Client: How does this starting minibinder sit on its target, a dockerin type I domain-containing protein from Ruminococcus flavefaciens?

Target: PINYTNYYYERTHEFLERQKIDNTLKKYITGENALGDVDNSGAVNAIDASLVLDYYSRASTGQSESFDDAQKKAADADKNGSINAVDASLILSYYVYTSTANGTVEPFETFINS

Starting design: MSEEVRREYESLSKMIIETIMAGFEIDFLRANGNIKEAKRLAINLLKRMLEKSIRFSRAVGDPEEIIRKLRKLKRRKF

A model of the two together, with the target as the first chain:
């Protein structure tokens, strides 16, 4: 392996795979979803952003919706106690970042504080 | 529900479906090494979702702080 671009790409993949394992173990051990991992798939991705938008739009218009406590905590990406479009946008922004990064990937919590 | 809110809710609902579908395509492109195209689609998806989210957020009367944060995210460069 002598291609530095491939080296950084492989490091990003290794980090993301480790994050999936860590998130899965956390859910198994504690019953909590990792921040942003609303469907507990082990990844923070476009589906999670869509779930948060769906919840927010239904709640905002008086329609029925249901997240359990773990989903609500995971959906509150900026940890301000309100689940809204900012949270969905942060999740999707992170997905864009991780999907297109060529190097080391920051954790989601670090990303949202930058 | 006002007619404006109904229109923006329906528009956002369609965007939610588009986001799911685009996510599958982006994941597929990335898995097949098409990183440049995956990036183009992901950035375009994010900007479109933010546009619809800003419109919906205004229609339902969200605080201006939320709208400002959404606009800041829309200007973010990747």
């Amino acid at each position: 392996p002598i291609n530095y671009t491939n080296y950084y790409y492989e490091r990003t993949h290794e980090f993301l795979e480790r994050q999936k394992i860590d998130n899965t173990l956390k859910k198994y051990i504690t019953g909590e979803n990792a921040l942003g991992d609303v469907d507990n798939s082990g990844a923070v991705n476009a589906i999670d952003a869509s779930l948060v938008l769906d919840y927010y739009s239904r709640a905002s218009t008086g329609q029925s919706e249901s997240f359990d406590d773990a989903q609500k905590k995971a959906a509150d990406a900026d940890k301000n106690g309100s689940i809204n479009a900012v949270d969905a946008s942060l999740i999707l922004s992170y997905y864009v970042y991780t999907s297109t990064a060529n190097g080391t990937v920051e954790p989601f919590e670090t990303f949202i504080n930058s | 529900m006002s007619e404006e809110v109904r229109r923006e809710y329906e528009s956002l609902s369609k965007m939610i479906i588009e986001t799911i579908m685009a996510g599958f395509e982006i994941d597929f492109l990335r898995a097949n090494g098409n990183i440049k195209e995956a990036k183009r689609l992901a950035i375009n998806l994010l900007k479109r979702m933010l546009e619809k989210s800003i419109r919906f957020s205004r229609a339902v009367g969200d605080p201006e702080e939320i709208i400002r944060k959404l606009r800041k995210l829309k200007r973010r460069k990747f």

Consultant: Binder helix 1 runs past target S50, L53 and Y95, helix 2 covers target Y56, L92 and V96, and helix 3 rests against target A85 and V86. All structures and binding effects here are model predictions, not experimental findings. This design is our reference until a mutant improves on it.

Client: What does M49H do in the binder?

Consultant: M49 lies against target L53, S89 and L92. With histidine, the modelled interaction is about the same. The ring keeps those neighbours, reaches target A88 and hydrogen-bonds to target S89, to no evident benefit.

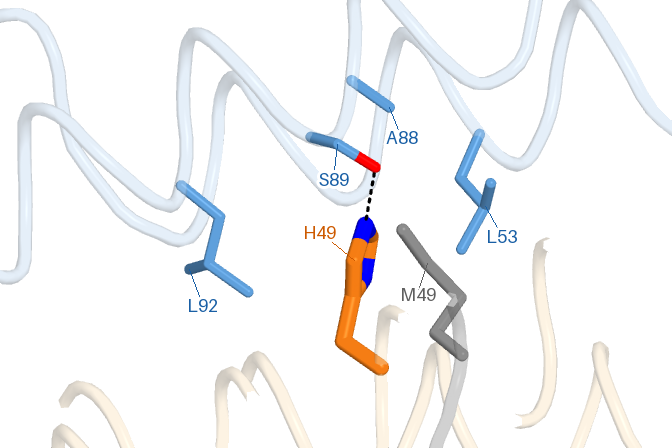
M49H beside target L53, A88, S89 and L92, with the old side chain gray, the new one orange and target residues blue. In every panel, a dashed line is a polar contact in that particular model; the description keeps to bonds found in a majority of the models.

Client: And K39Y+I43L+L46W+R76V?

Consultant: K39 touches target T100, I43 grazes target V96, L46 covers target L92, S93 and V96, and R76 meets target F111 and S114. Predicted binding hardly changes. Y39 adds target V96 and W46 hydrogen-bonds to the backbone of target S89, while V76 loses contact, so gains and losses may cancel.

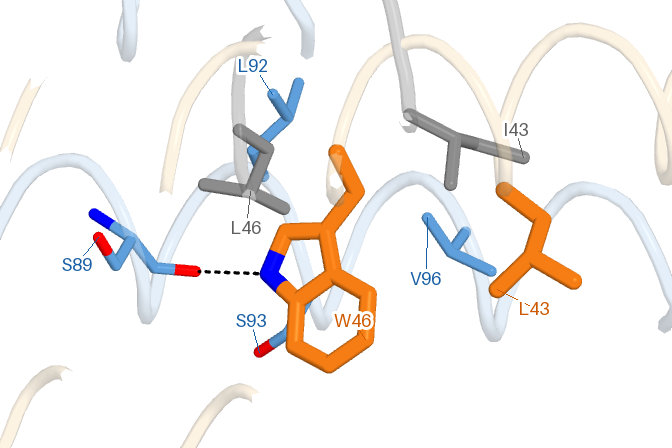
L46W and I43L near target S89, L92, S93 and V96.

Client: What about Y9H+G23T+D27N+L45F?

Consultant: Binder Y9 hydrogen-bonds to target Q63, D27 and the G23 backbone bond to target Y95, and L45 touches target L92. This mutant is far less likely to bind, by the model. No reliable pose emerges; disrupted hydrogen bonds might contribute, but no single mutation can be blamed.

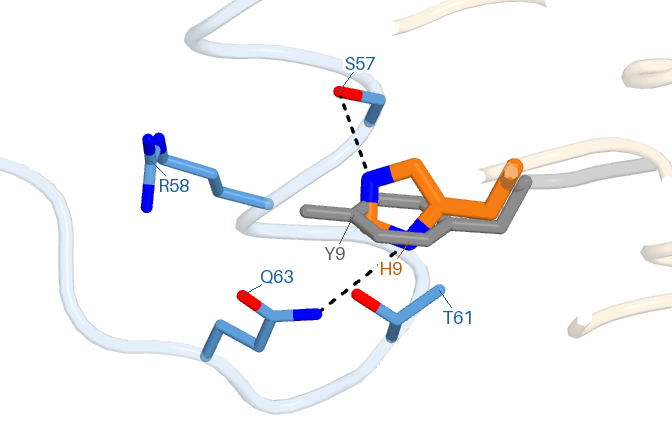
Y9H with target S57, R58, T61 and Q63.

Client: How does L70I fare?

Consultant: L70 rests on target A85 and V86. The modelled interaction holds steady. Isoleucine touches both too, suggesting that either hydrophobic shape fits.

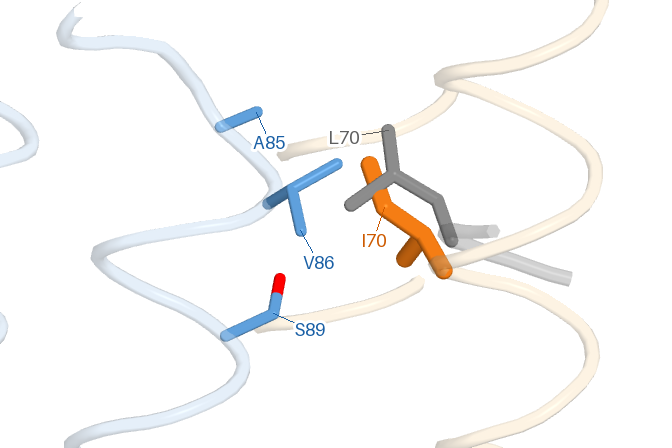
L70I beside target A85, V86 and S89.

Client: And I26Y+R30S+L45V+M49H?

Consultant: I26 touches target Y95, R30 bonds to the backbone of target S99, and L45 and M49 share target L92. The modelled interaction gets weaker, and the binder's placement is uncertain. Since M49H alone is neutral, the other mutations or their combination probably matter.

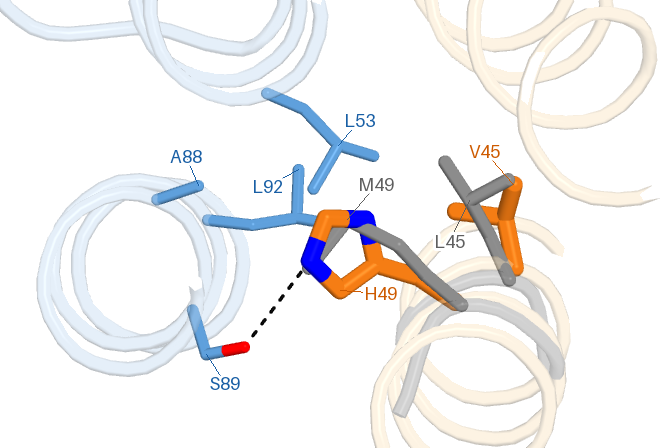
M49H and L45V near target L53, A88, S89 and L92.

Client: What happens with M49S?

Consultant: This replaces the methionine lying on target L53, S89 and L92. The mutant is about as likely to bind, by the model. Serine only brushes target L53 and L92, so bulk here seems dispensable.

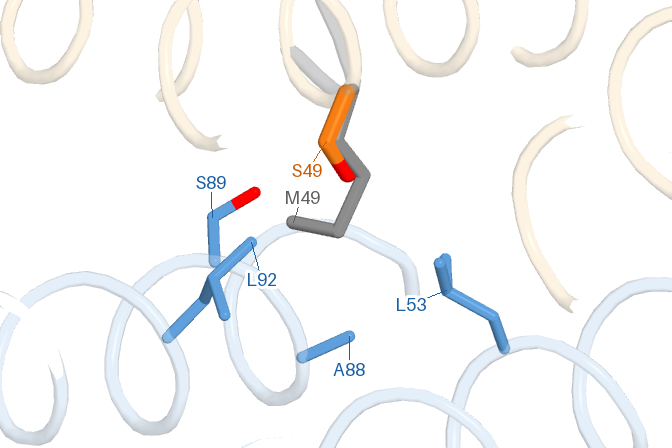
M49S with target L53, A88, S89 and L92.

Client: And V60Y?

Consultant: V60, late in helix 2, touches target S60. Binding becomes less likely, by the model. The ring may be too large, though there is no dependable pose to show it.

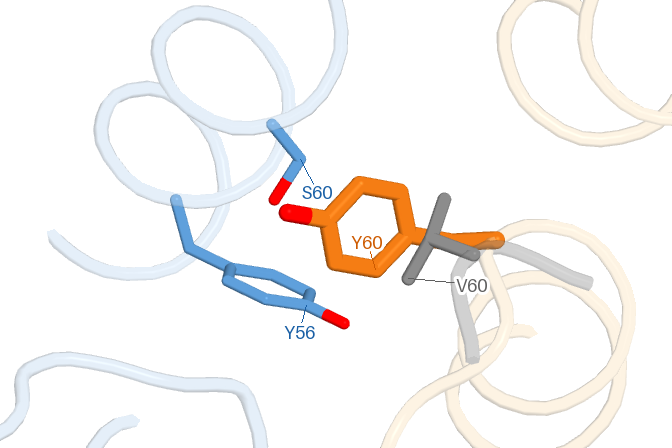
V60Y beside target Y56 and S60.

Client: What does G23K do?

Consultant: G23, in helix 1, offers just a backbone hydrogen bond to target Y95. The modelled interaction gets stronger, making this mutant the reference. Lysine keeps that bond and lies along target N45, A46, I47 and Y95, while binder I20 gains target I47. The long side chain probably fills space that glycine leaves empty.

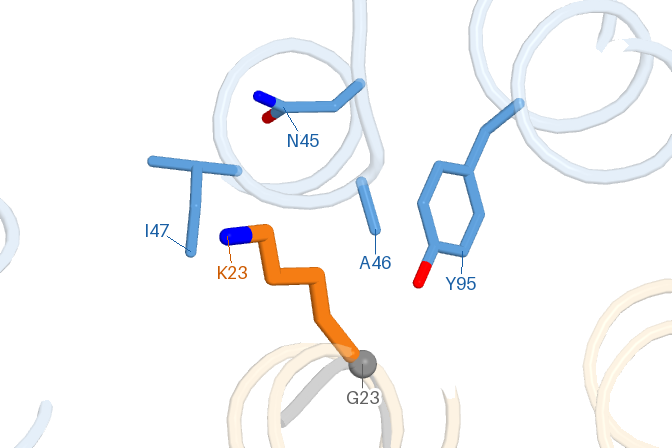
G23K among target N45, A46, I47 and Y95, with the old binder overlaid on the new pose.

Client: What about I16S+A31K+I35L+K69R?

Consultant: In this reference, I16 touches target L53 and D54, K69 touches target V86, and A31 and I35 have no lasting contact. The mutant is more likely to bind, by the model, and all four mutations carry forward. S16 makes a backbone hydrogen bond to target S50, K31 meets target Y9, and L35 stays free. R69 keeps target V86 and forms a salt bridge with target D78. That charge pairing plausibly helps offset contacts lost by binder I17 and I20, but no mutation is isolated.

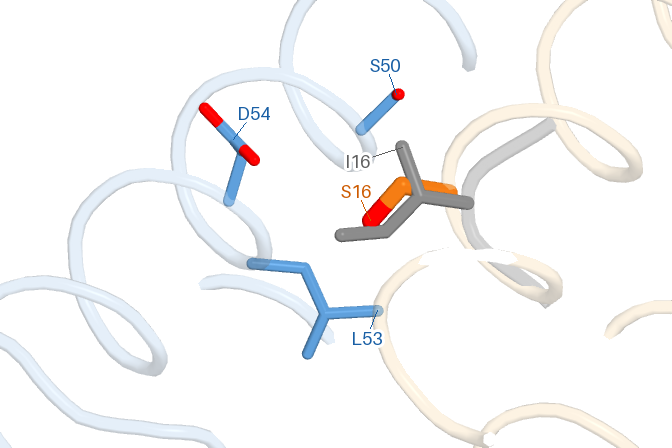
I16S near target S50, L53 and D54, with the old binder overlaid on the new pose.

Client: And I67V?

Consultant: I67, in helix 3, has no stable contact with the target. The modelled interaction weakens. Valine has none either, so contacts don't explain it; the binder's own packing might suffer.

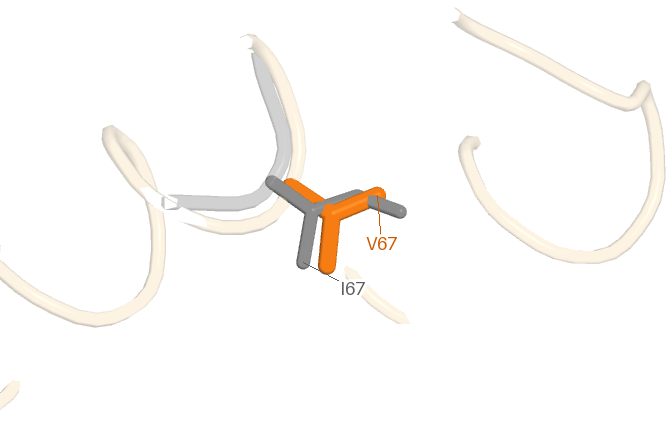
I67V, with no target residue close enough to draw.

Client: How does S57M fare?

Consultant: Binder S57, in helix 2, hydrogen-bonds to target Y56. By the model, binding becomes much less likely. Methionine touches target Y56 and A85 but loses the bond, suggesting that hydrophobic contact cannot replace the small hydroxyl.

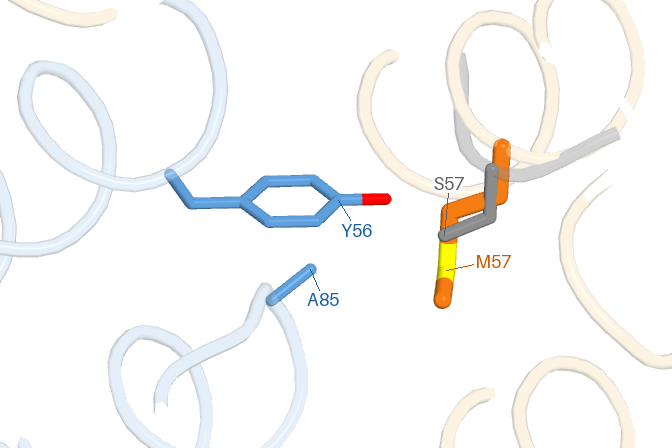
S57M beside target Y56 and A85.

Client: What about R76Y?

Consultant: R76, in the binder's tail, leans on target F111. The modelled interaction strengthens, and this mutant becomes the reference. Tyrosine makes no persistent target contact, so the interface leaves the gain unexplained.

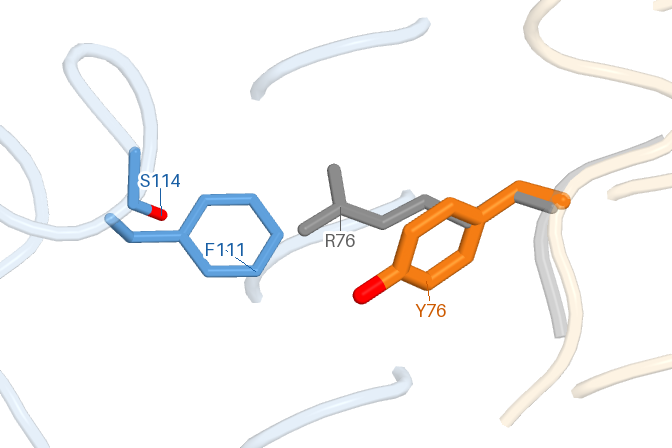
R76Y near target F111 and S114.

Client: And K23E?

Consultant: K23 spans target N45, A46, I47 and Y95. The modelled interaction gets much weaker. Glutamate hydrogen-bonds to target N45 but loses target A46, and the bonds from binder positions 23 and 27 to target Y95 both disappear. A shorter, negatively charged side chain apparently suits this patch poorly.

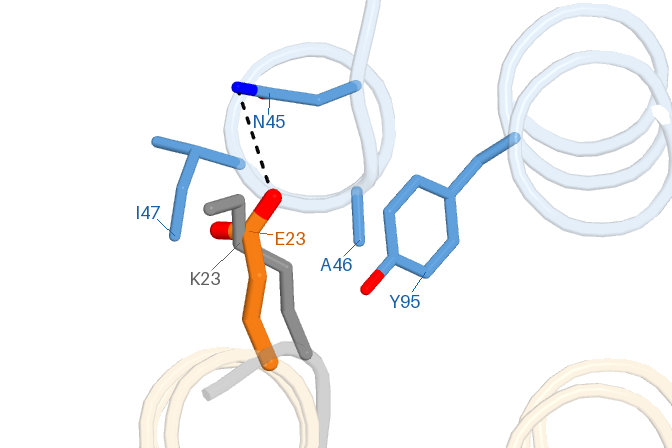
K23E among target N45, A46, I47 and Y95.

Client: What happens with L12V+S57F+D62F+F78W?

Consultant: L12 touches target L53 and Y56, binder S57 and D62 hydrogen-bond to that same tyrosine, and F78 covers target S93, V96 and Y97. The model makes this mutant far less likely to bind and cannot place it reliably. Phenylalanine side chains cannot supply either hydrogen bond, one possible cause among several.

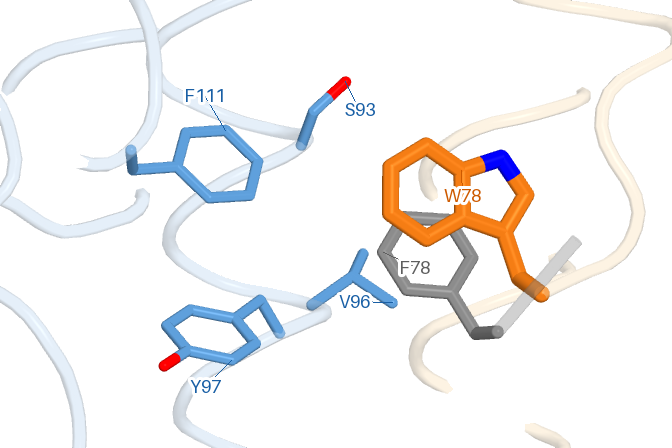
F78W with target S93, V96, Y97 and F111.

Client: And R30Y?

Consultant: R30 touches target Y9 and S99 and hydrogen-bonds to the latter's backbone. Predicted binding weakens sharply. Tyrosine keeps both neighbours but not the bond, which points to the value of arginine's flexible hydrogen-bond donor.

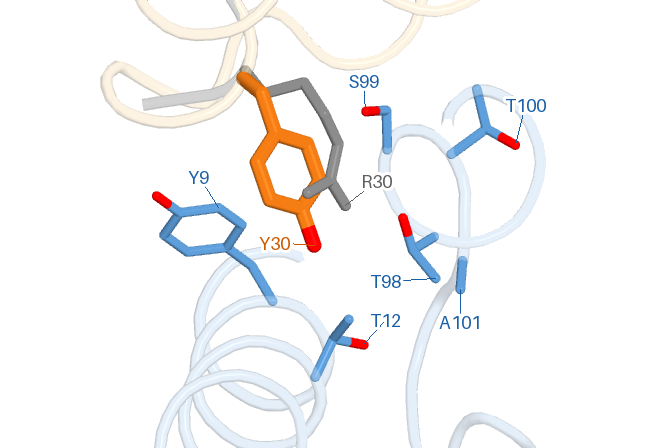
R30Y near target Y9, S99 and neighbouring residues.

Client: What does A42L do?

Consultant: A42, in helix 2, sits against target V96. This mutant is much less likely to bind, by the model. Its pose is unresolved, but leucine may crowd a spot sized for a methyl group.

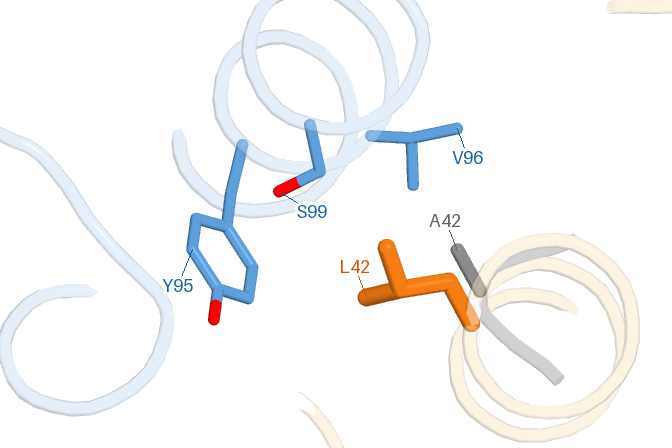
A42L beside target Y95, V96 and S99.

Client: What about L12I+L46Q+M49V+L70M?

Consultant: L12 touches target L53 and Y56; L46, target L92, S93 and V96; M49, target L53 and L92; and L70, target A85 and V86. The modelled interaction is far weaker. M70 keeps its partners, but I12 loses target Y56, V49 loses target L53, and Q46 loses target L92 while hydrogen-bonding to target S93. Thinner hydrophobic coverage overall is a plausible cause.

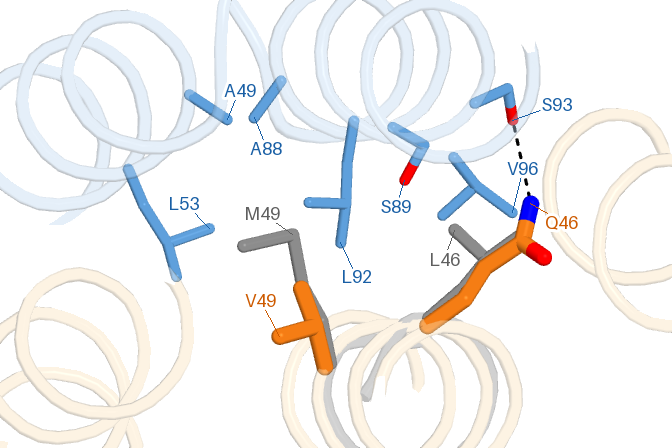
L46Q and M49V with target residues including L53, L92, S93 and V96.

Client: And M1A?

Consultant: M1, at the binder's N-terminus, touches target T61. Binding is far less likely, by the model. Alanine loses that contact, though so peripheral a loss hardly explains so large an effect.

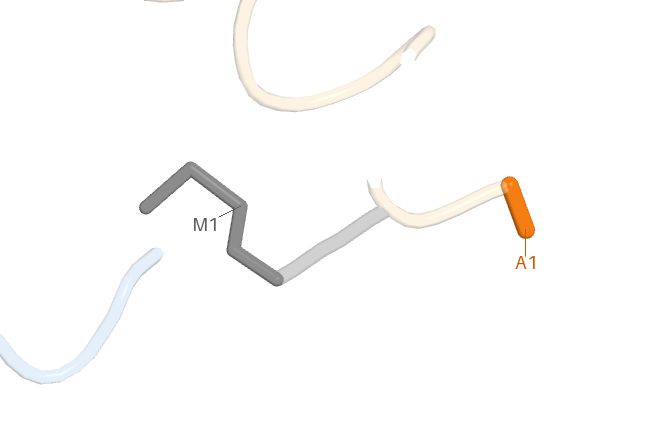
M1A, with the old binder overlaid on the new pose and no target residue close enough to draw.

Client: How does S57V fare?

Consultant: This again replaces the serine bonded to target Y56. The modelled interaction weakens greatly. Valine touches that tyrosine without bonding, while binder L12 loses it and binder V60 loses target S60. As with methionine, the missing hydroxyl is the likely problem.

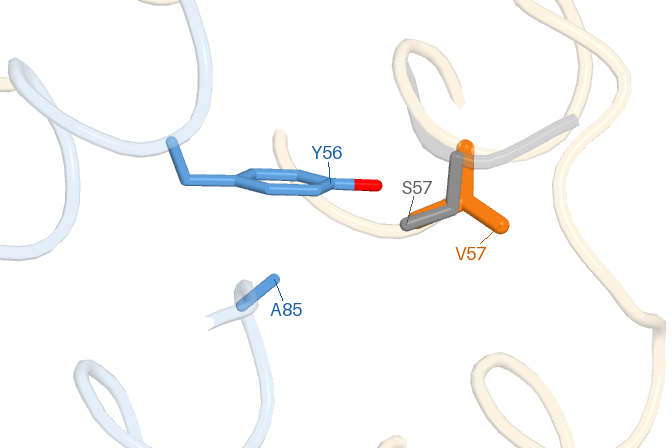
S57V beside target Y56 and A85.

Client: Which design comes out best?

Consultant: The one carrying I16S+G23K+A31K+I35L+K69R+R76Y. By the model, it is far more likely to bind than the starting design, and its interface is confidently predicted.

Final design: MSEEVRREYESLSKMSIETIMAKFEIDFLRKNGNLKEAKRLAINLLKRMLEKSIRFSRAVGDPEEIIRRLRKLKRYKF

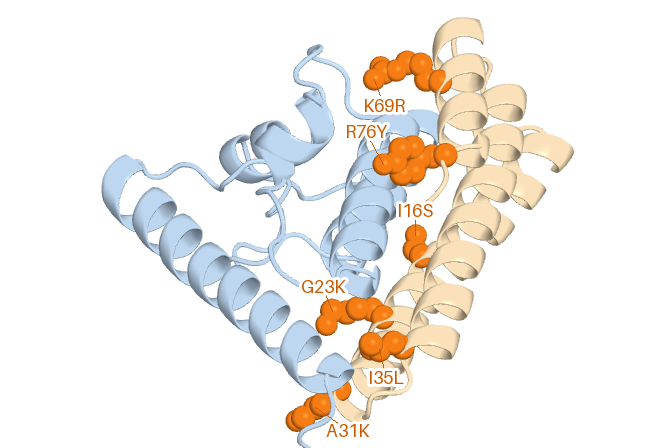
The final complex, with the target pale blue, the binder pale orange and the mutated side chains as orange spheres.

Client: So what does this target want from a binder?

Consultant: The predictions favor a hydrophobic face bordered by well-placed polar groups. Single mutations support lysine at binder position 23, reaching across target N45, A46, I47 and Y95; arginine at 30, bonding to the backbone of target S99; serine at 57, bonding to target Y56; and a small alanine at 42, against target V96. They also favor binder M1, I67 and Y76, for unclear reasons.

Combined mutants suggest, less directly, keeping binder L12 and L46 over target L53, L92 and V96, binder D27 and D62 bonded to target Y95 and Y56, and binder R69 paired with target D78. Binder position 49 accepts histidine or serine, and 70 accepts isoleucine. The predictions argue against extra bulk at binder positions 42 and 60, glutamate at 23, and trading the hydrogen bonds at 30 or 57 for packing alone.